Side-chain choices in a nanobody against the phosphohistidine phosphatase SixA

A protein surface that mixes small hydrophobic side chains, glycine-rich loops and charged groups poses an awkward chemical problem. A binder has to cover the nonpolar parts closely while compensating the polar groups for the water it displaces. The site considered here, on the phosphohistidine phosphatase SixA from Chloroflexota, was such a surface, and the binder was a 126-residue nanobody. All structures and binding outcomes below were computed, and none was checked by experiment.

Target sequence: MELYFFRHGHAEDAQGPDFDDYARKLTDKGVERTQDAARALHKLGVKPARIYTSPRLRARQTADILSSTLGITPEARDEVNFGFNPQFIPALIHDLTNDLAVLFVGHEPDLSITVCALVGGGEIEMKKGGIARVDLLARTPLRGMLMWVLTPRVLEVVAG

Starting nanobody: EVQLVESGGGLVQPGGSLRLSCAASGRTSIPMYMAWYRQAPGKGRELVAGITGGGRLYYADSVKGRFTISRDNAKNTLYLQMNSLRPEDTAVYYCAAFYINYLGGNPNPFTHTYYWGQGTLVTVSS

Backbone model:
Amino acid sequence: MELYFFRHGHAEDAQGPDFDDYARKLTDKGVERTQDAARALHKLGVKPARIYTSPRLRARQTADILSSTLGITPEARDEVNFGFNPQFIPALIHDLTNDLAVLFVGHEPDLSITVCALVGGGEIEMKKGGIARVDLLARTPLRGMLMWVLTPRVLEVVAG
Amino acid sequence: EVQLVESGGGLVQPGGSLRLSCAASGRTSIPMYMAWYRQAPGKGRELVAGITGGGRLYYADSVKGRFTISRDNAKNTLYLQMNSLRPEDTAVYYCAAFYINYLGGNPNPFTHTYYWGQGTLVTVSS
Repeated sequence: MELYFFRHGHAEDAQGPDFDDYARKLTDKGVERTQDAARALHKLGVKPARIYTSPRLRARQTADILSSTLGITPEARDEVNFGFNPQFIPALIHDLTNDLAVLFVGHEPDLSITVCALVGGGEIEMKKGGIARVDLLARTPLRGMLMWVLTPRVLEVVAG
Repeated sequence: EVQLVESGGGLVQPGGSLRLSCAASGRTSIPMYMAWYRQAPGKGRELVAGITGGGRLYYADSVKGRFTISRDNAKNTLYLQMNSLRPEDTAVYYCAAFYINYLGGNPNPFTHTYYWGQGTLVTVSS
């Protein structure tokens, strides 16, 4: 099973005393770069059977943009919000066969921590609009191999 | 079992400073990740700052330049220095720690757990 971990795109800055982080949206730059990422992932043959997203607006917008090219309606899940970790993954994939792929759209540092826990340690850097691929070796215990980490710049080049 | 105990919260005027502490007990190993989260009344929980086992730092955009996260490994204690406090920083602040468990070469269940403190209240008001 292929697991993809996508960090939401570039978002507006936090402002003011009535700031609601749930409502913080993508910038125009964030939208454009995510559109490039969607085209690049399509060319790379990324075909998720499921897209799970954090309920925060910047993540939902990111997932919706990816969905417009990848063709799967995203599901918002509290498990993918801040605090996401490998313990939530078995329940989210339990009904899927090993030949399928799942895409998670979420936040740093939870995505980096999750990837590194799945592969046995280390540290990685995930930029806004970046993606990591982990191929599962086992579900019990949950264990995987890091196949790649792509920055938005690499995705832009691939998109053409 | 890991226990996290926060302290250092209180009432402070705008522009003031506070230092939060989170004492971790139950393990001597360094967690893969520790962080401060906060939750204001009627709002969702948000990341404030985090530090990995390797020392990489993360800050929410709203606190960058005002807050400093640090860790004292000898005391197994996480700190958050909060400067230039604003009314919008008013929240309950939670400490969190994530531990990775390495098991032998045989297939074993990984028990990766986020541990959470009970929280400490910070109120910024004149």

Residues are numbered sequentially along each chain, without an antibody numbering scheme. In the starting model, the nanobody met SixA with its three variable loops, CDR1, CDR2 and CDR3, and with part of its framework. Every mutation was in the nanobody, and each variant was compared with its parent, the best design up to that point.

The first variant, p.Ile100Val, shortened a CDR3 side chain that rested on target Ala117. Predicted binding was essentially unchanged, so the starting design remained the parent. Valine made no lasting contact, and a few neighbouring interactions also lapsed, which suggested that the packing at this position contributed little.

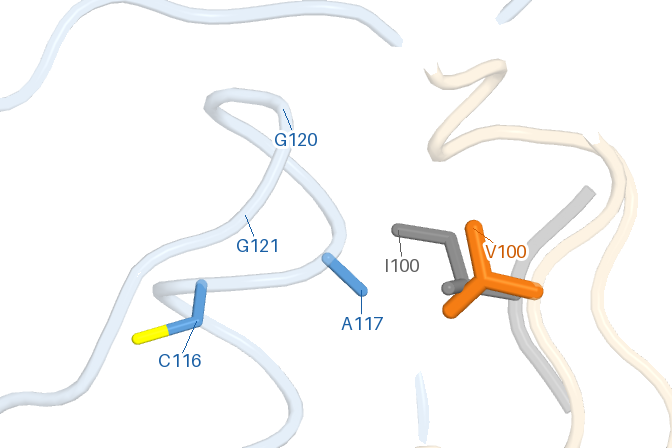
The p.Ile100Val site near target Cys116, Ala117 and Gly120, with the old side chain in gray, the new one in orange and target residues in blue. Only one of the repeated predictions is pictured each time, with dashes for its possible hydrogen bonds; a bond that most other predictions lack is treated as absent in the text.

In CDR2, p.Gly54Asp replaced a glycine whose backbone hydrogen-bonded to target Glu123. The mutation was predicted to impair binding and was dropped. The complex could not be modelled reliably, so its contacts were unknown. Repulsion from Glu123 was a plausible cause, as was the loss of glycine's backbone freedom.

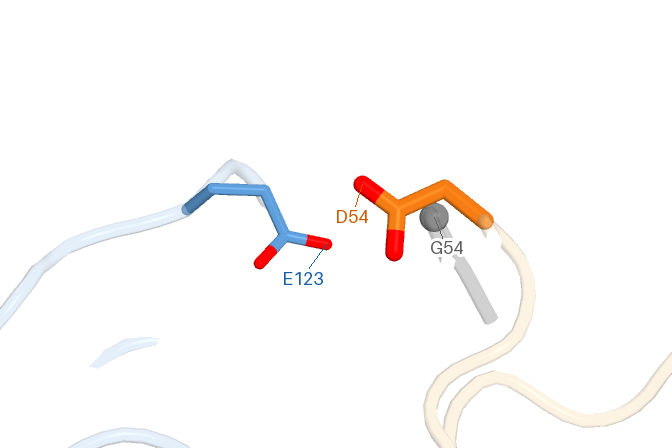
The p.Gly54Asp site beside target Glu123.

The mutation p.Tyr114Asp removed a CDR3 tyrosine that lay against target Gly83 and Asn85 and hydrogen-bonded to target Asp110. Predicted binding suffered, and the parent was retained. Again no trustworthy pose emerged, but trading a broad ring for a short carboxylate probably sacrificed packing while bringing negative charge near an acidic residue.

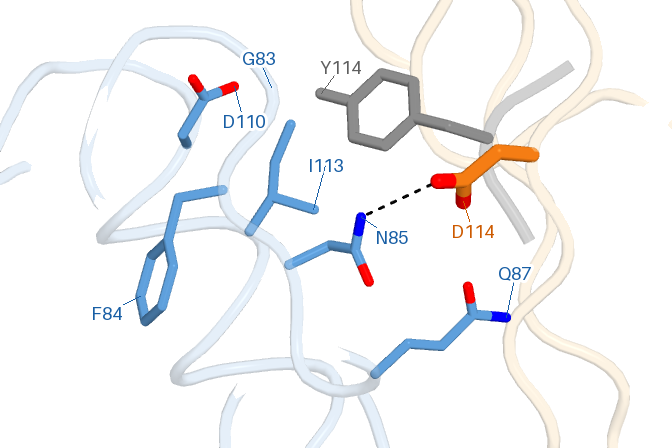
The p.Tyr114Asp site with target Gly83, Asn85, Gln87 and Asp110.

Next door, p.Thr113Asp changed a CDR3 residue that only grazed target Gln87. It was predicted to improve binding greatly, and this variant became the parent. The aspartate had no persistent target contact of its own. Elsewhere, binder Phe110 gained packing on target Leu118 and Val119, and binder Tyr37 reached target Gly83. Binder Asp61 lost its unfavourable proximity to target Asp13, while hydrogen bonds from binder Lys43 and Gly54 disappeared. The benefit therefore seemed indirect, perhaps arising from a different seating of CDR3.

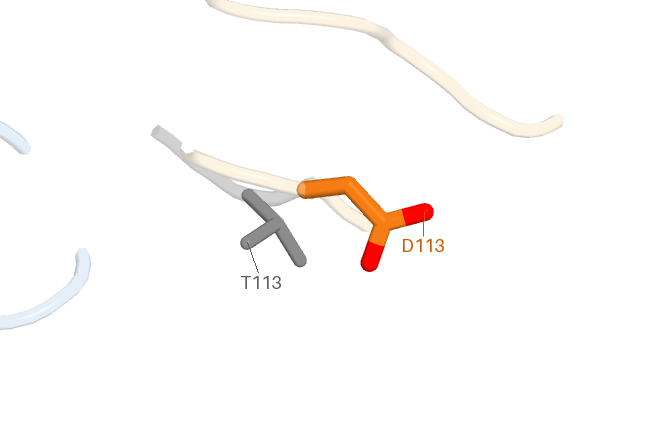
The p.Thr113Asp site, with the old binder laid onto the new pose and no target residue close enough to draw.

The variant p.Tyr102Val + p.Pro107Val altered two CDR3 positions. Tyr102 had hydrogen-bonded to the backbone of target Gly120, whereas Pro107 had no regular partner. Together the mutations were predicted to impair binding, and neither was kept. Neither valine engaged the target steadily, binder Phe110 lost target Leu118, and binder Thr111 lost target Pro141. The missing hydrogen bond or a loop loosened by removing proline could have been responsible, but the pair did not separate these effects.

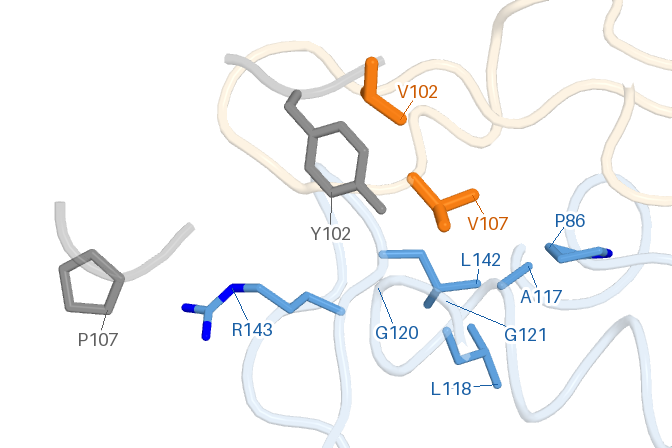
The p.Tyr102Val + p.Pro107Val sites with target Leu118, Gly120 and Arg143.

Another pair, p.Tyr58Arg + p.Tyr114Phe, changed a CDR2 ring lying on target Pro109 and the CDR3 ring that now covered target Asn85, Pro86 and Gln87. The prediction was for severely impaired binding, so both tyrosines stayed. Arg58 still touched target Pro109 and added a salt bridge to target Glu125, while Phe114 retained only Asn85. An exposed salt bridge often barely repays the cost of shedding water, and this one may not have offset the reduced packing. Neither mutation could be blamed alone.

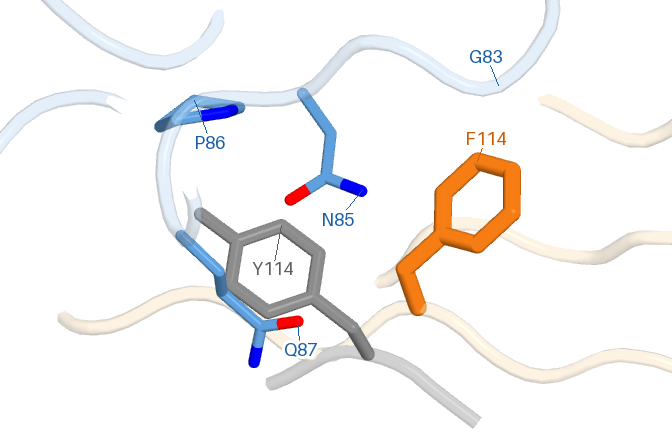
The p.Tyr114Phe site with target Asn85, Pro86 and Gln87.

In CDR1, p.Met32Leu replaced a methionine spread across Ile113, Cys116 and Ala117 of a target helix. This was predicted to impair binding and was not carried forward. Leucine reached only Ala117, suggesting that in this parent its branched side chain followed the helix less well than flexible methionine.

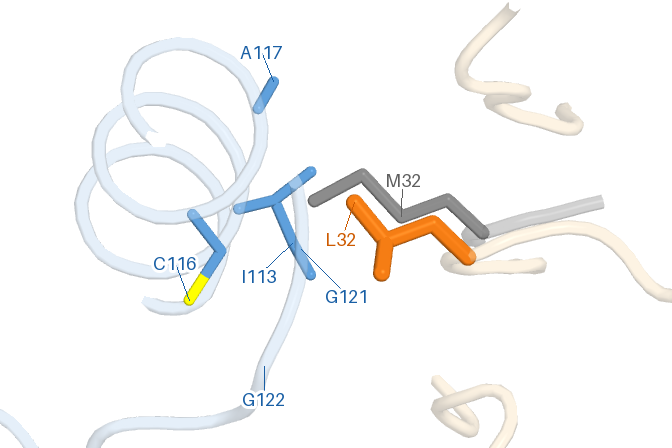
The p.Met32Leu site against target Ile113, Cys116 and Ala117.

With p.Phe110Tyr, a hydroxyl was added to the CDR3 ring that sat on target Leu118, Val119, Gly120 and Arg143. Modelled binding weakened, and phenylalanine was retained. Tyrosine preserved that packing and even hydrogen-bonded to the backbones of Leu118 and Gly120. However, binder His112 lost its hydrogen bond to target Ala117, and binder Tyr114 left target Pro86. Accommodating the hydroxyl may have cost the rest of the loop more than the new bonds returned.

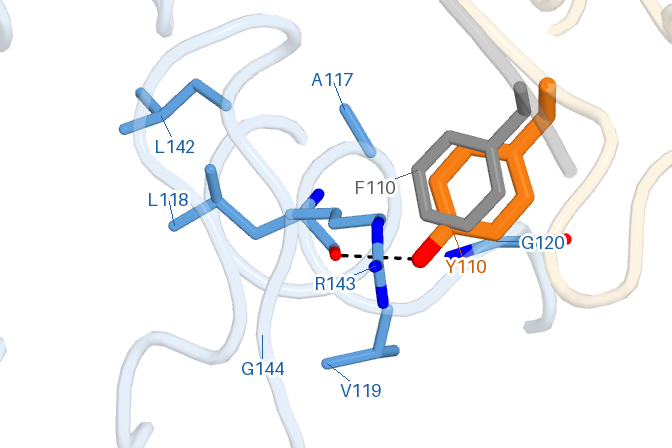
The p.Phe110Tyr site among target Leu118, Val119, Gly120 and Arg143.

The CDR2 mutation p.Arg56Lys exchanged the basic residue that formed a salt bridge with target Glu125. It made no appreciable difference to predicted binding, and the parent stood. Lysine formed the same bridge, so positive charge appeared to matter more than the group carrying it.

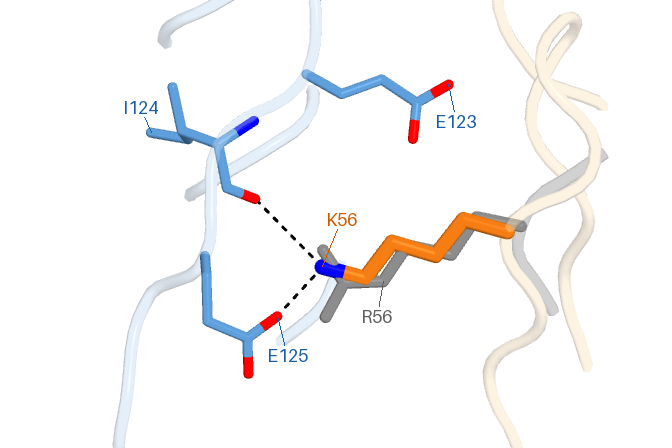
The p.Arg56Lys site beside target Glu123, Ile124 and Glu125.

Back in CDR3, p.Asn108Asp put a charge on a residue with no sustained target contact. Binding was predicted to be strongly impaired, and the variant was set aside. Binder Asp108 and Pro109 both settled against target Pro141, but binder Phe110 lost target Leu118 and Val119, and binder Tyr102 lost its bond to target Gly120. The asparagine may have supported a loop shape that kept those aromatic residues in place.

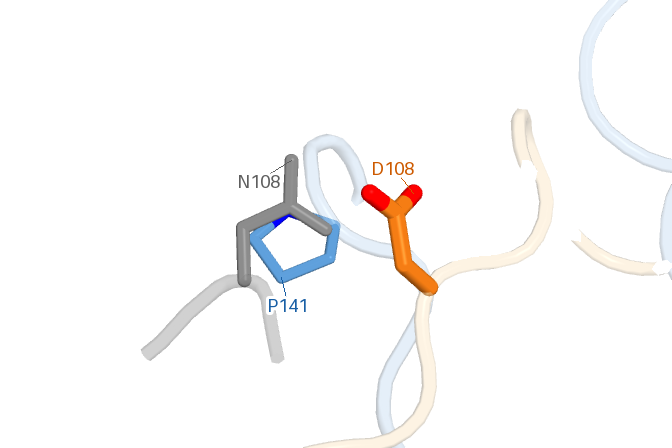
The p.Asn108Asp site near target Pro141, with the old binder laid onto the new pose.

The mutation p.His112Pro replaced a CDR3 histidine that leaned on target Ala117 and hydrogen-bonded to its backbone. Predicted binding fell sharply, leaving the parent in place. Proline merely brushed target Gln87, and binder Phe110 came away from target Leu118, Val119 and Gly120. Proline cannot donate a hydrogen bond and restricts the backbone, so it probably both removed a local attachment and distorted the loop.

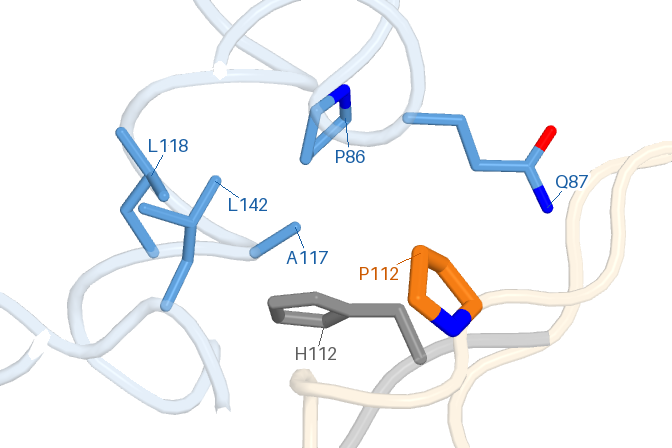
The p.His112Pro site with target Pro86, Gln87 and Ala117.

In p.Pro109Asn, a CDR3 proline in marginal contact with target Arg143 gave way to a small polar residue. The change was predicted to improve binding and joined Asp113 in the new parent. Asparagine found no stable partner on the target, and no contacts were gained or lost elsewhere, so the contacts did not explain the result. Relief of backbone strain was one possibility.

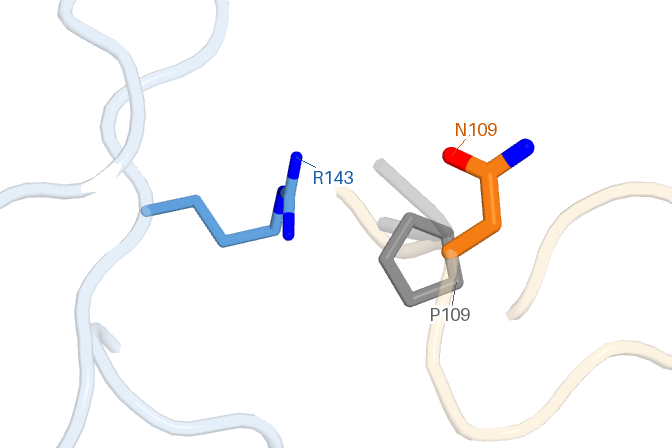
The p.Pro109Asn site near target Arg143.

The variant p.Phe110Ile put a branched aliphatic side chain in place of the ring on target Leu118, Val119, Gly120 and Arg143. It was predicted to impair binding and was discarded. Isoleucine only skimmed these residues and their neighbours. Taken with the tyrosine variant, this suggested that the patch suited the reach of an aromatic ring without a polar tip.

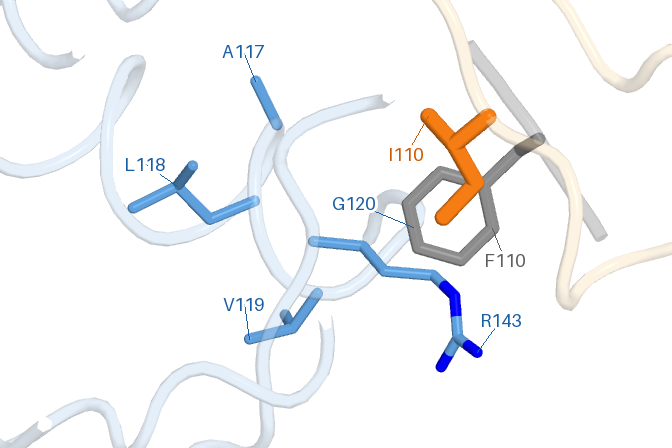
The p.Phe110Ile site among target Leu118, Val119, Gly120 and Arg143.

The mutation p.Met32Leu was then made in the newer parent, where methionine touched target Cys116 and Ala117. Predicted binding stayed about level, and methionine was kept. Leucine now contacted target Ile113 as well as Cys116 and Ala117. Its earlier penalty thus seemed to depend on the surrounding design, with leucine adequate when it could cover the helix.

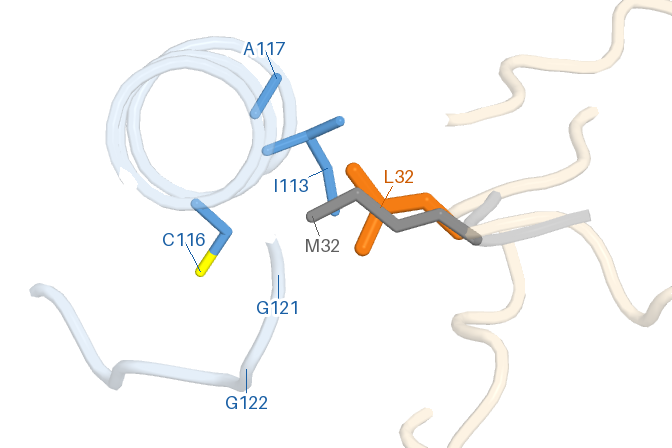
The p.Met32Leu site in the newer parent, with target Ile113, Cys116 and Ala117.

With p.Ile100Met, a longer side chain replaced the CDR3 isoleucine, which in this parent lay against target Gly120. The effect on predicted binding was negligible, and the parent was unchanged. Methionine touched target Ala117 and Gly120, while binder Arg56 lost its packing on target Glu125. Like valine earlier, it pointed to a position tolerant of different hydrophobic shapes.

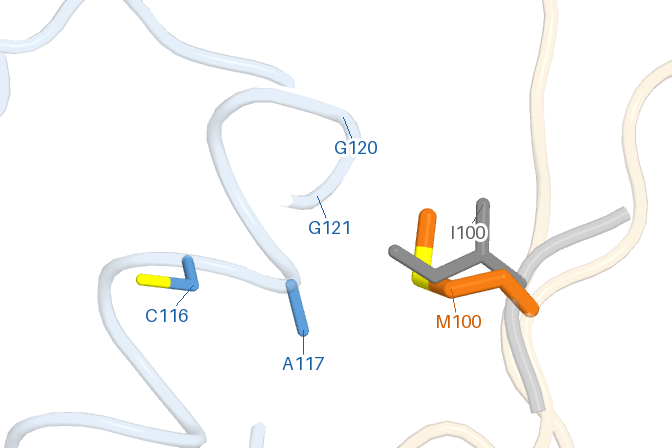
The p.Ile100Met site near target Ala117 and Gly120.

The variant p.Phe98Leu + p.Tyr114Ser removed two CDR3 rings. Phe98 had rested on target Pro86, Ile113 and Ala117, and Tyr114 on target Asn85, Pro86 and Gln87. The combination was predicted to improve binding and became the parent. Leu98 touched the phenylalanine's former partners only lightly, while Ser114 hydrogen-bonded to Asn85 and Gln87. Either reduced crowding or the new bonds might have helped, and this variant alone could not distinguish them.

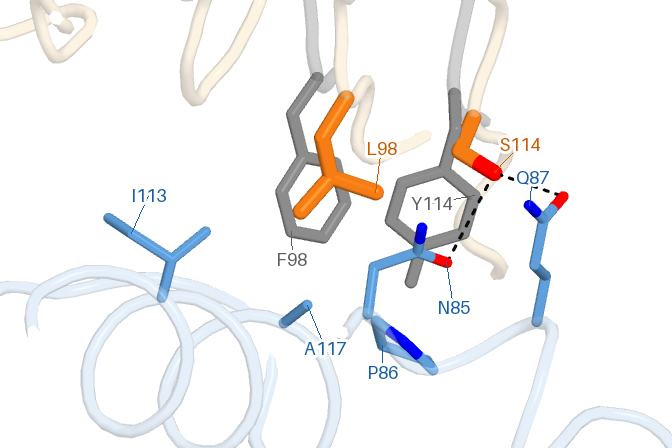
The p.Phe98Leu + p.Tyr114Ser sites with target Asn85, Pro86, Gln87, Ile113 and Ala117.

The mutation p.Ser114Tyr exchanged that serine, with its hydrogen bonds to target Asn85 and Gln87, for the original tyrosine. Predicted binding improved, and the variant took over as parent. The ring lay against both residues and its backbone hydrogen-bonded to Gln87, while binder Thr52 and Arg56 gained packing on target Glu123 and Glu125, respectively. Since tyrosine outperformed serine alongside Leu98, the preceding gain was best attributed to p.Phe98Leu, perhaps because the smaller side chain let its neighbours settle more comfortably.

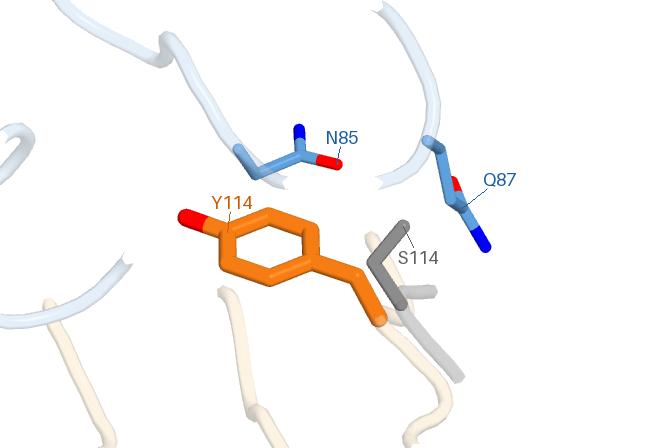
The p.Ser114Tyr site beside target Asn85 and Gln87.

In p.His112Leu, the histidine being replaced sat against target Pro86 and Ala117 and now hydrogen-bonded to the backbone of target Leu142. The mutation was predicted to impair binding and was not adopted. Leucine kept the packing but could not make the bond, and binder Tyr114 lost its backbone bond to target Gln87. Together with the proline result, this suggested that the position needed hydrogen-bonding ability as well as bulk.

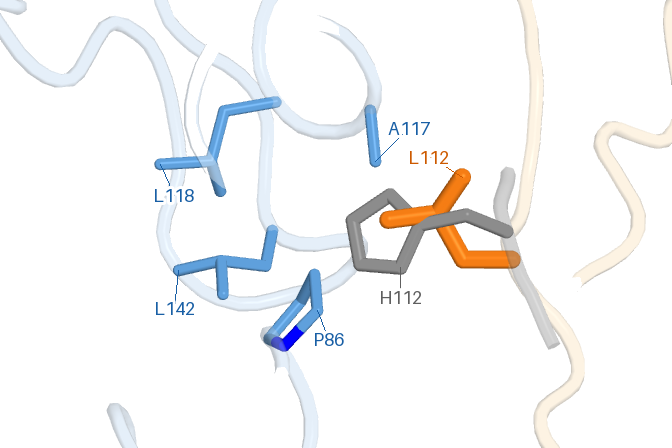
The p.His112Leu site with target Pro86, Ala117 and Leu142.

The best design overall carried p.Phe98Leu + p.Pro109Asn + p.Thr113Asp. It was predicted to bind far better than the starting nanobody, and its interface was modelled with confidence.

Final nanobody: EVQLVESGGGLVQPGGSLRLSCAASGRTSIPMYMAWYRQAPGKGRELVAGITGGGRLYYADSVKGRFTISRDNAKNTLYLQMNSLRPEDTAVYYCAALYINYLGGNPNNFTHDYYWGQGTLVTVSS

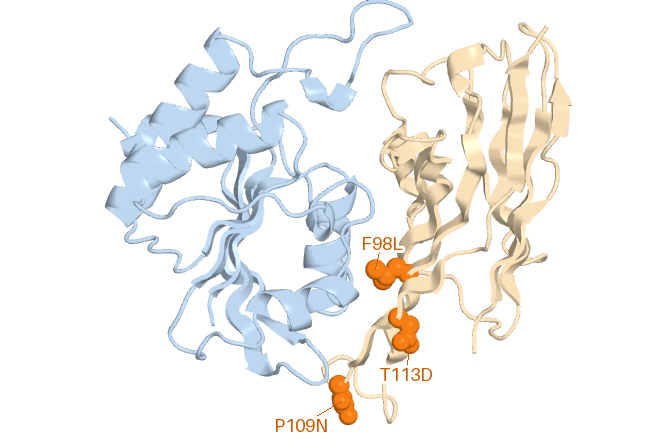
The whole final complex, with SixA in pale blue, the nanobody in pale orange and the side chains that differ from the start as orange spheres.

The predictions favored a binder whose CDR3 presented a few side chains precisely. Binder position 110 did best with phenylalanine, lying on target Leu118, Val119, Gly120 and Arg143. Position 112 preferred histidine, which combined packing with a hydrogen bond to the target backbone, and position 114 preferred tyrosine against target Asn85 and Gln87. Hydrophobic residues at binder positions 32, 98 and 100 covered the target helix around Ala117, with methionine the more dependable choice at 32, leucine preferred to phenylalanine at 98, and some latitude at 100.

Around this core, the models accepted either arginine or lysine at binder position 56 opposite target Glu125, and preferred glycine to aspartate at 54 near target Glu123. They also supported keeping binder Tyr58 and Tyr102, although each was changed only as part of a pair. The nanobody's framework residues Tyr37 and Leu47 covered target Phe82 but were never varied.

Residues with little direct contact mattered too, and the favored binder loop had Asn108, Asn109 and Asp113. The changes to avoid were aspartate at 54, 108 or 114, proline or leucine at 112, and tyrosine or isoleucine at 110. An added hydrogen bond or salt bridge did not by itself signal better predicted binding, particularly when existing CDR3 contacts were lost along the way.